# Editing a nanobody against a Lysobacter DUF4440 protein

The target is a DUF4440 domain-containing protein from Lysobacter.

Target sequence: MRRFLTLVAILLVLSGCSRTPPEQALRRTIAQMQTAIEERDASTLADGVAQDFIGPDGMDRKAAQRLAAVVFLQNKQVGVTLGPLDIKLQPGGATVRCTAAMTGGDSALLPTSGEIYDVTMQWRQDGDDWELVSAEWEPKL

Starting nanobody: QVQLVESGGALVQPGGSLRLSCAASGFTSPPSLIRWYRQAPGKEREWVAGMLGRTGSTSYEDSVKGRFTISRDDARNTVYLQMNSLKPEDTAVYYCNVFSDGEYWGQGTQVTVSS

Here is the predicted structure of the unmutated complex.
């Protein structure tokens, strides 16, 4: 039992010896938020959004949470596909641009909507963590 | 060089009004996000108001909604915070913040609300 705990402690230390590159950590955070949207997990989605977030039409973090909750109530399935991420790293932050295809509806038949957006996001780095500080989206089609 | 210079901080009585200015210079790209923060003694810096650079859409922290207004004058590269109905809890150093090709901060301006 002590030898197992010692091995676990050594493995944990070795796992913590390498730092995640900032861009890789940001890509992971974006993927986690994409998964949270598809799982309709408003709590996990909100955790990635900064308290000082501002979105379209003056949307704040609380308004973004309410929008997500409404969309999740109206749609039993939500799909999100991101095109290639154009990431520009900055001191303490990043600008991310991508195309996003979003679908919603009931799972049984046809999606009731499918839209493509040009998305621009501003991210702040906090240690190895990232938080979304602004987002803008425009319909592409 | 990017510079942000706040001005307009003063001592005012409760119920008074004050307009803060943030003069911006040296930007090579239009700001994408413009914000005001404040920090009271012994407290963490907190967000107050923000504006999207592209659309001019604004957002406010709950305690200042209806009392504070963020605005800008693009011709002068200046951002404003109009503060009305000031309260003692608004006492803080106020900071201008701009996101463009990086995040930039001003040095702050002191606002004191006291009778």
């Amino acid at each position: 039992m002590r030898r197992f705990l010692t091995l676990v402690a050594i493995l944990l230390v070795l796992s913590g010896c390498s730092r995640t590159p900032p861009e890789q950590a940001l890509r992971r955070t974006i993927a986690q938020m994409q998964t949270a949207i598809e799982e309709r997990d408003a709590s996990t989605l909100a955790d990635g959004v900064a308290q000082d977030f501002i979105g379209p039409d003056g949307m704040d973090r609380k308004a973004a949470q309410r929008l997500a909750a409404v969309v999740f109530l109206q749609n039993k399935q939500v799909g999100v596909t991101l095109g290639p991420l154009d990431i520009k790293l900055q001191p303490g932050g990043a600008t991310v641009r991508c195309t996003a295809a979003m679908t919603g509806g009931d799972s049984a038949l046809l999606p009731t909507s499918g839209e493509i957006y040009d998305v621009t996001m501003q991210w702040r780095q906090d240690g190895d963590d990232w938080e979304l500080v602004s987002a803008e989206w425009e319909p592409k089609l | 060089q990017v510079q942000l210079v706040e001005s307009g901080g003063a001592l005012v009585q409760p119920g008074g009004s004050l307009r803060l200015s943030c003069a911006a210079s040296g930007f090579t790209s239009p700001p994408s996000l413009i914000r005001w923060y404040r920090q009271a003694p012994g407290k963490e810096r907190e967000w107050v108001a923000g504006m999207l650079g592209r659309t001019g859409s604004t957002s406010y922290e709950d305690s200042v909604k209806g009392r504070f207004t963020i605005s800008r004058d693009d011709a002068r590269n200046t951002v404003y915070l109009q503060m009305n109905s000031l309260k003692p809890e608004d006492t803080a150093v106020y900071y201008c913040n701009v996101f463009s090709d990086g995040e930039y901060w001003g040095q702050g301006t002191q606002v004191t609300v006291s009778s």

The structures and binding effects below are a prediction model's presumably sensible guesses, and none has been measured.

## 1. Leu33→Ile

Binder Leu33, in CDR1, rests against target Ile54, Val133 and Ser134. Changing it to isoleucine is expected to enhance affinity, and this mutant becomes the baseline.

Ile33 trades target Ile54 for Gln122, while binder Arg35 gains hydrogen bonds to the backbone of target Asp52 and Val133. Moving the side chain's branch point may help the nearby arginine seat itself.

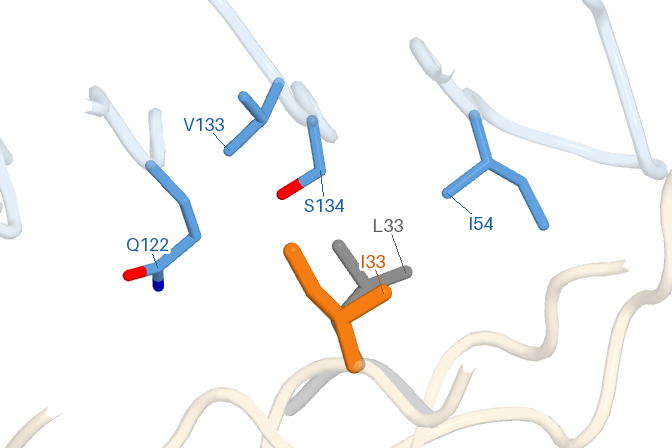
Leu33→Ile, with the old side chain gray, the new one orange, and target Ile54, Gln122, Val133 and Ser134 blue. Here and below, any dashes link polar atoms that lie close in one sampled model; a bond that most other predictions lack is treated as absent in the text.

## 2. Arg35→Lys/Phe99→Tyr

Besides its backbone hydrogen bonds, binder Arg35 forms a salt bridge with target Asp52. In CDR3, Phe99 lies against target Gln122 and Val133. Together the edits are predicted to impair binding severely.

The mutant cannot be placed reliably on the target. Lysine probably cannot reproduce arginine's spread of hydrogen bonds, though the tyrosine hydroxyl could also contribute.

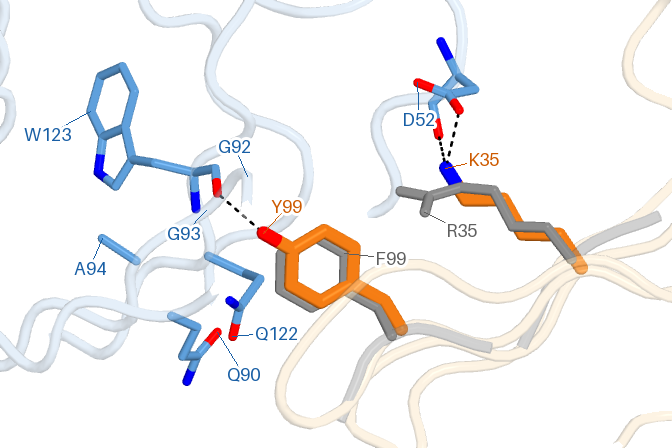
Arg35→Lys/Phe99→Tyr, with target residues including Asp52, Gln122 and Trp123.

## 3. Phe99→Trp/Asp101→Met

Both edits are in CDR3, where Phe99 meets target Gln122 and Val133, and Asp101 grazes target Gln90 and Pro91. The pair is predicted to improve binding and joins the baseline.

Trp99 spans target Trp123, Arg124 and Val133, while Met101 remains peripheral. The larger ring's coverage of these strands is the likelier cause, but neither edit is tested alone.

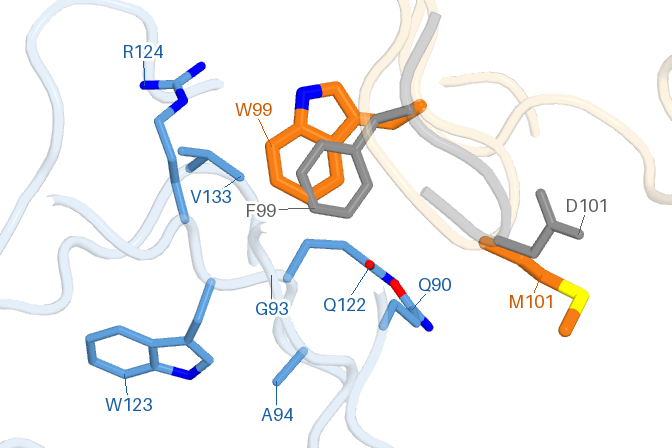
Phe99→Trp/Asp101→Met, with target residues including Gln90, Trp123, Arg124 and Val133.

## 4. Leu52→Phe

Leu52, in CDR2, contacts target Ile54 and Glu136. Phenylalanine here is expected to reduce affinity sharply, so leucine stays.

The ring keeps both partners and also reaches target Gly55 and Pro56. These contacts do not explain the loss, although a rigid ring may fit poorly against that loop.

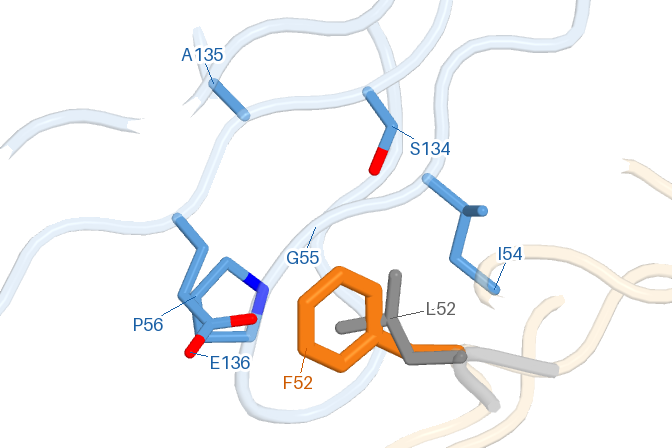
Leu52→Phe, with target residues including Ile54, Gly55, Pro56 and Glu136.

## 5. Gly50→Lys/Glu103→Asp

Gly50 in CDR2 just brushes target Ile54, and Glu103 in CDR3 makes a salt bridge with target Arg124. This mutant is predicted to impair binding greatly and is dropped.

No dependable binding arrangement emerges. Lysine may lack room where glycine sat, and the shorter aspartate may fall short of target Arg124.

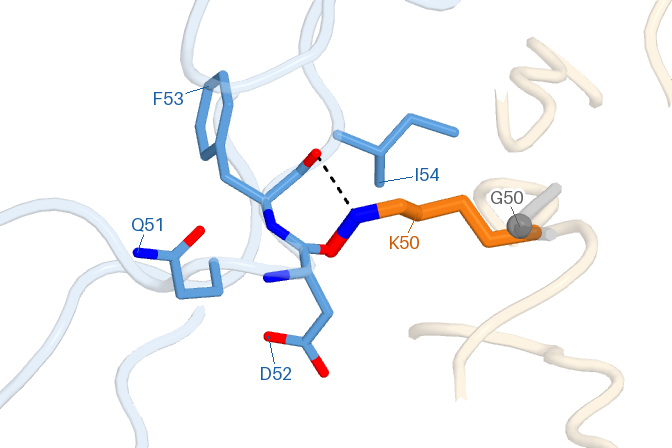
The Gly50→Lys edit beside target Gln51, Asp52, Phe53 and Ile54.

## 6. Ile33→Leu/Trp99→Asn/Met101→Asp

Binder Ile33 touches target Gln122, Val133 and Ser134, and binder Trp99 covers target Trp123, Arg124 and Val133. Binder Met101 skims target Gln90 and Pro91. Changing all three is expected to reduce affinity steeply, and the baseline stands.

The mutant's position is too uncertain to assign contacts. Two edits restore starting residues, and asparagine probably leaves bare much of the surface that tryptophan covered.

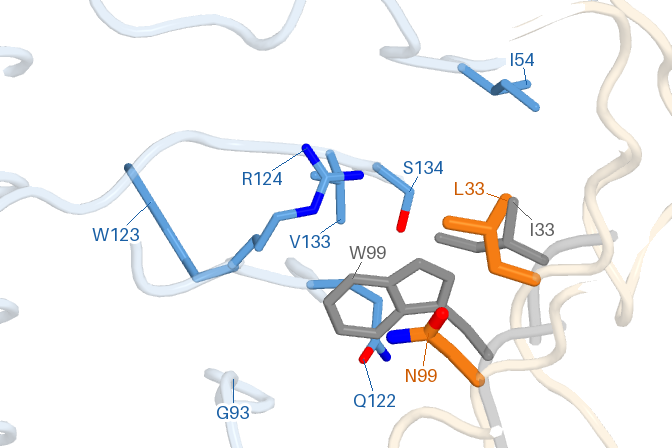
The Ile33→Leu/Trp99→Asn edits, with target residues including Gln122, Trp123, Arg124 and Val133.

## 7. Ile33→Thr/Arg54→Tyr

Binder Ile33 sits against target Gln122, Val133 and Ser134, while Arg54 in CDR2 forms salt bridges with target Glu136 and Glu138. The double edit is predicted to impair binding and is not kept.

Thr33 retains only a faint contact with target Ser134, and Tyr54 leans on target Glu136 with no charge to offer. Binder Ser59 also loses target Ile54. New contacts from binder Ser32 and Arg35 apparently cannot make up for the lost packing and charge pairing.

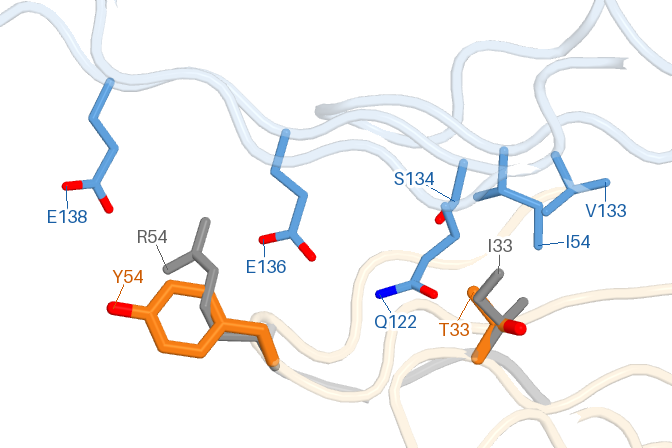
Ile33→Thr/Arg54→Tyr, with target residues including Val133, Ser134, Glu136 and Glu138.

## 8. Arg35→Lys/Thr58→Ile

Binder Arg35 ties together target Asp52 and Val133, whereas Thr58 in CDR2 lightly touches target Ile54 and Gly58. These edits are expected to reduce affinity, leaving the baseline unchanged.

Lys35 keeps the salt bridge but loses both backbone hydrogen bonds, and Ile58 hardly engages the target. Binder Tyr37 loses its packing against target Asp52, although binder Ser57 gains hydrogen bonds to the target backbone. Charge alone seems insufficient at binder position 35, but both lysine mutants carry a second edit.

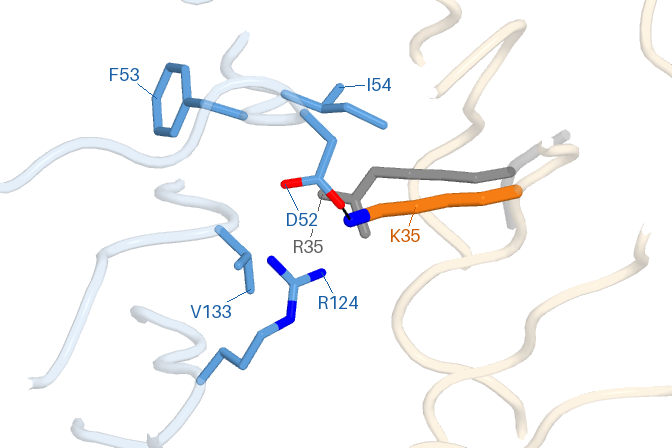
The Arg35→Lys edit among target Asp52, Phe53, Ile54, Arg124 and Val133.

## 9. Ile33→Leu/Trp99→Lys

Between them, binder Ile33 and Trp99 cover the target strands at Gln122 to Arg124 and Val133 to Ser134. Replacing both is predicted to impair binding markedly, and neither edit is retained.

The model finds no convincing placement. Lysine would remove the aromatic face and put a positive charge near target Arg124, probably compounding the return to leucine.

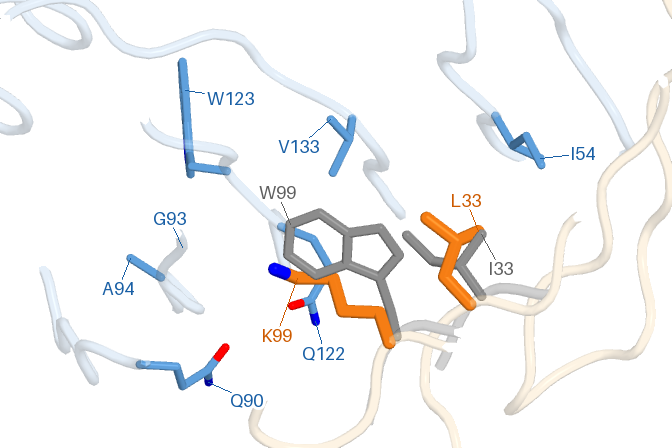
Ile33→Leu/Trp99→Lys, with target residues including Ile54, Gln122, Trp123 and Val133.

## 10. Arg54→Leu

This time binder Arg54, the partner of target Glu136 and Glu138, changes alone. Leucine is expected to reduce affinity greatly, so arginine remains.

The complex is too uncertain to inspect. Both uncharged replacements appear in unfavorable mutants, which suggests that this acidic patch needs a positive partner.

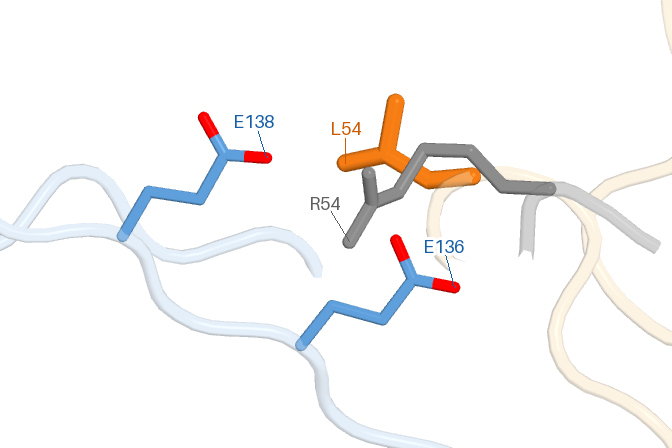
Arg54→Leu beside target Glu136 and Glu138.

## 11. Ser57→Phe

Ser57 in CDR2 nestles against target Asp57. The edit is predicted to impair binding severely and is discarded.

Phe57 touches the same residue, so the contacts give no clear explanation. A bulky hydrophobic ring may be a poor neighbor for a carboxylate that prefers to stay hydrated.

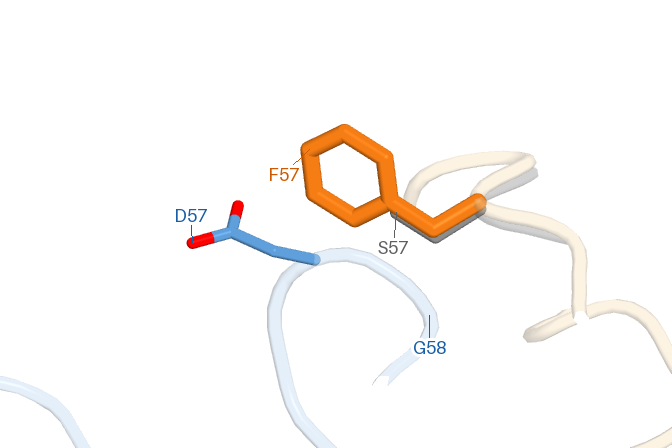
Ser57→Phe beside target Asp57 and Gly58.

## 12. Ser29→Phe/Ser100→Pro

Neither Ser29 in CDR1 nor Ser100 in CDR3 touches the target consistently. Changing both is expected to enhance affinity, and the baseline takes up the pair.

Phe29 still has no lasting contact, but Pro100 meets target Gln90. Binder Trp99 adds a contact with target Gly93 and a hydrogen bond to target Gln122, while binder Glu103 loses its salt bridge to target Arg124. Proline may hold CDR3 in a useful shape, though a contribution from Phe29 cannot be excluded.

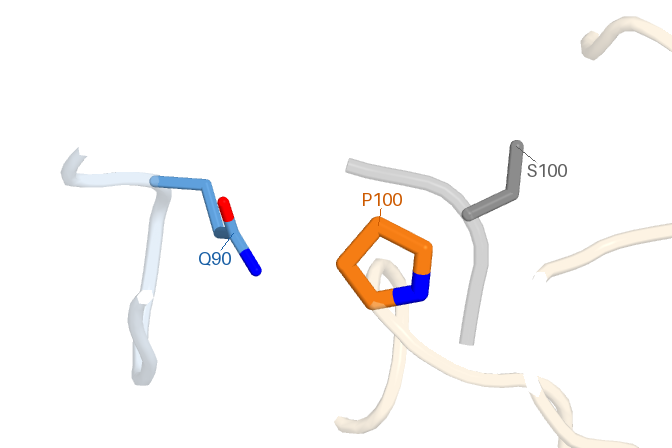
The Ser100→Pro edit beside target Gln90, with the old binder laid onto the new pose.

## 13. Ser32→Leu/Gly53→Ala/Glu103→Thr

Ser32 in CDR1 grazes target Gln122, and Gly53 in CDR2 has no regular partner. Binder Glu103 now hydrogen-bonds to the backbone of target Gly92. The three edits are predicted to improve binding and are carried forward.

Leu32 only brushes target Gln122, Thr103 skims target Pro91 and Gly92, and Ala53 gains no partner. Binder Ile33 even loses target Gln122 and Val133. The contacts do not account for the gain.

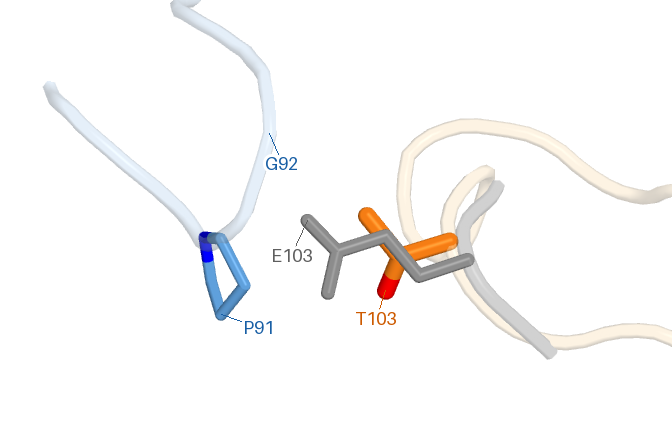
The Glu103→Thr edit beside target Pro91 and Gly92.

## 14. Arg35→Tyr

Binder Arg35 still holds target Asp52 and Val133, despite lying close to the like charge of target Arg124. Tyrosine is expected to reduce affinity drastically, and the baseline keeps arginine.

Tyr35 lies against target Asp52 and hydrogen-bonds to target Arg124. However, the salt bridge and backbone bonds disappear, as does the bond from binder Trp99 to target Gln122. That network seems worth more than relief from the repulsion.

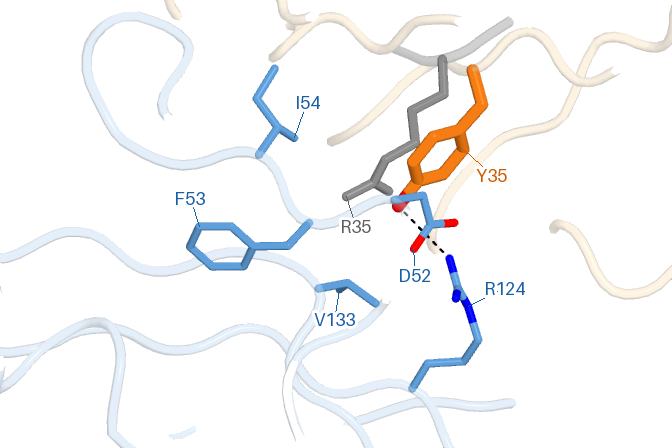
Arg35→Tyr among target Asp52, Phe53, Ile54, Arg124 and Val133.

## 15. Gly50→Ser

Binder Gly50, in glancing contact with target Ile54, receives a small polar side chain. This is predicted to impair binding greatly, so glycine stays.

The mutant has no reliable placement. Since the lysine mutant also fares badly, this position may have no room for a side chain or may need glycine's backbone freedom.

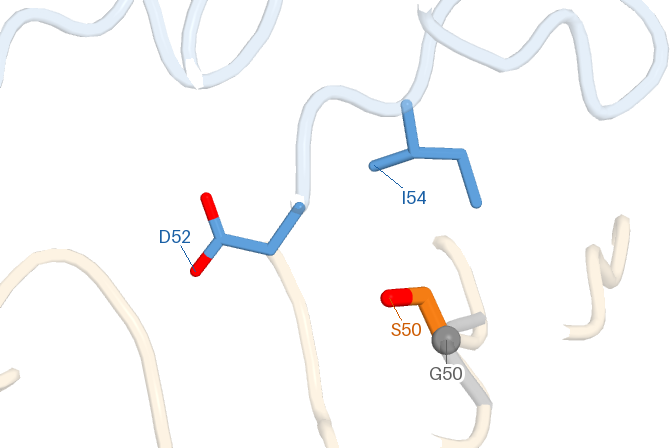
Gly50→Ser near target Asp52 and Ile54, with the mutant laid onto the earlier design's pose.

## The final design and what the target favors

The best design is mutant 13, which carries Ser29→Phe/Ser32→Leu/Leu33→Ile/Gly53→Ala/Phe99→Trp/Ser100→Pro/Asp101→Met/Glu103→Thr. Together these edits are expected to enhance affinity greatly over the start, and the interface is modelled with confidence.

Final sequence: QVQLVESGGALVQPGGSLRLSCAASGFTFPPLIIRWYRQAPGKEREWVAGMLARTGSTSYEDSVKGRFTISRDDARNTVYLQMNSLKPEDTAVYYCNVWPMGTYWGQGTQVTVSS

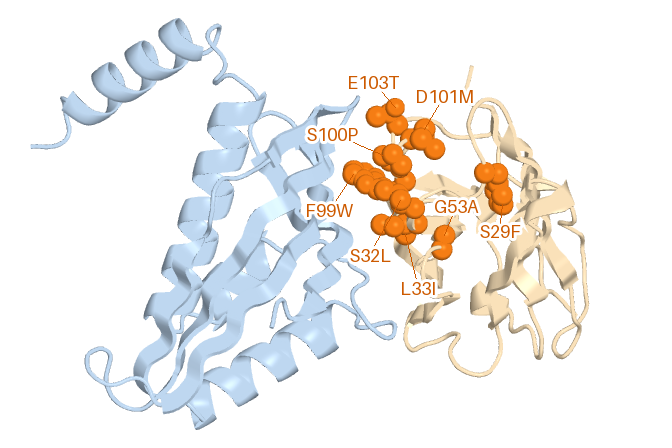
The final complex, with the target pale blue, the binder pale orange, and side chains that differ from the start as orange spheres.

The predictions favor two arginines and a broad aromatic ring on the binder. Arg35 pairs with target Asp52 and bonds to the backbone there and at target Val133, while Arg54 pairs with target Glu136 and Glu138. Trp99 covers target Gly93, Gln122 to Arg124 and Val133, with its neighbor Pro100 against target Gln90.

Around these, the favored binder places the medium-sized aliphatic Ile33 and Leu52 on target Ile54, and the small Ser57 and Ser59 along the target loop at Asp57 and Gly58. Framework Tyr37 and Trp47 meet target Asp52, and framework Asp62 pairs with target Lys62, although no mutant tests these three.

On the binder, the predictions argue against replacing either arginine, adding a side chain at Gly50, or putting phenylalanine at 52 or 57. Small polar or charged residues at 99 and threonine at 33 also look unfavorable, though that evidence comes only from combined edits.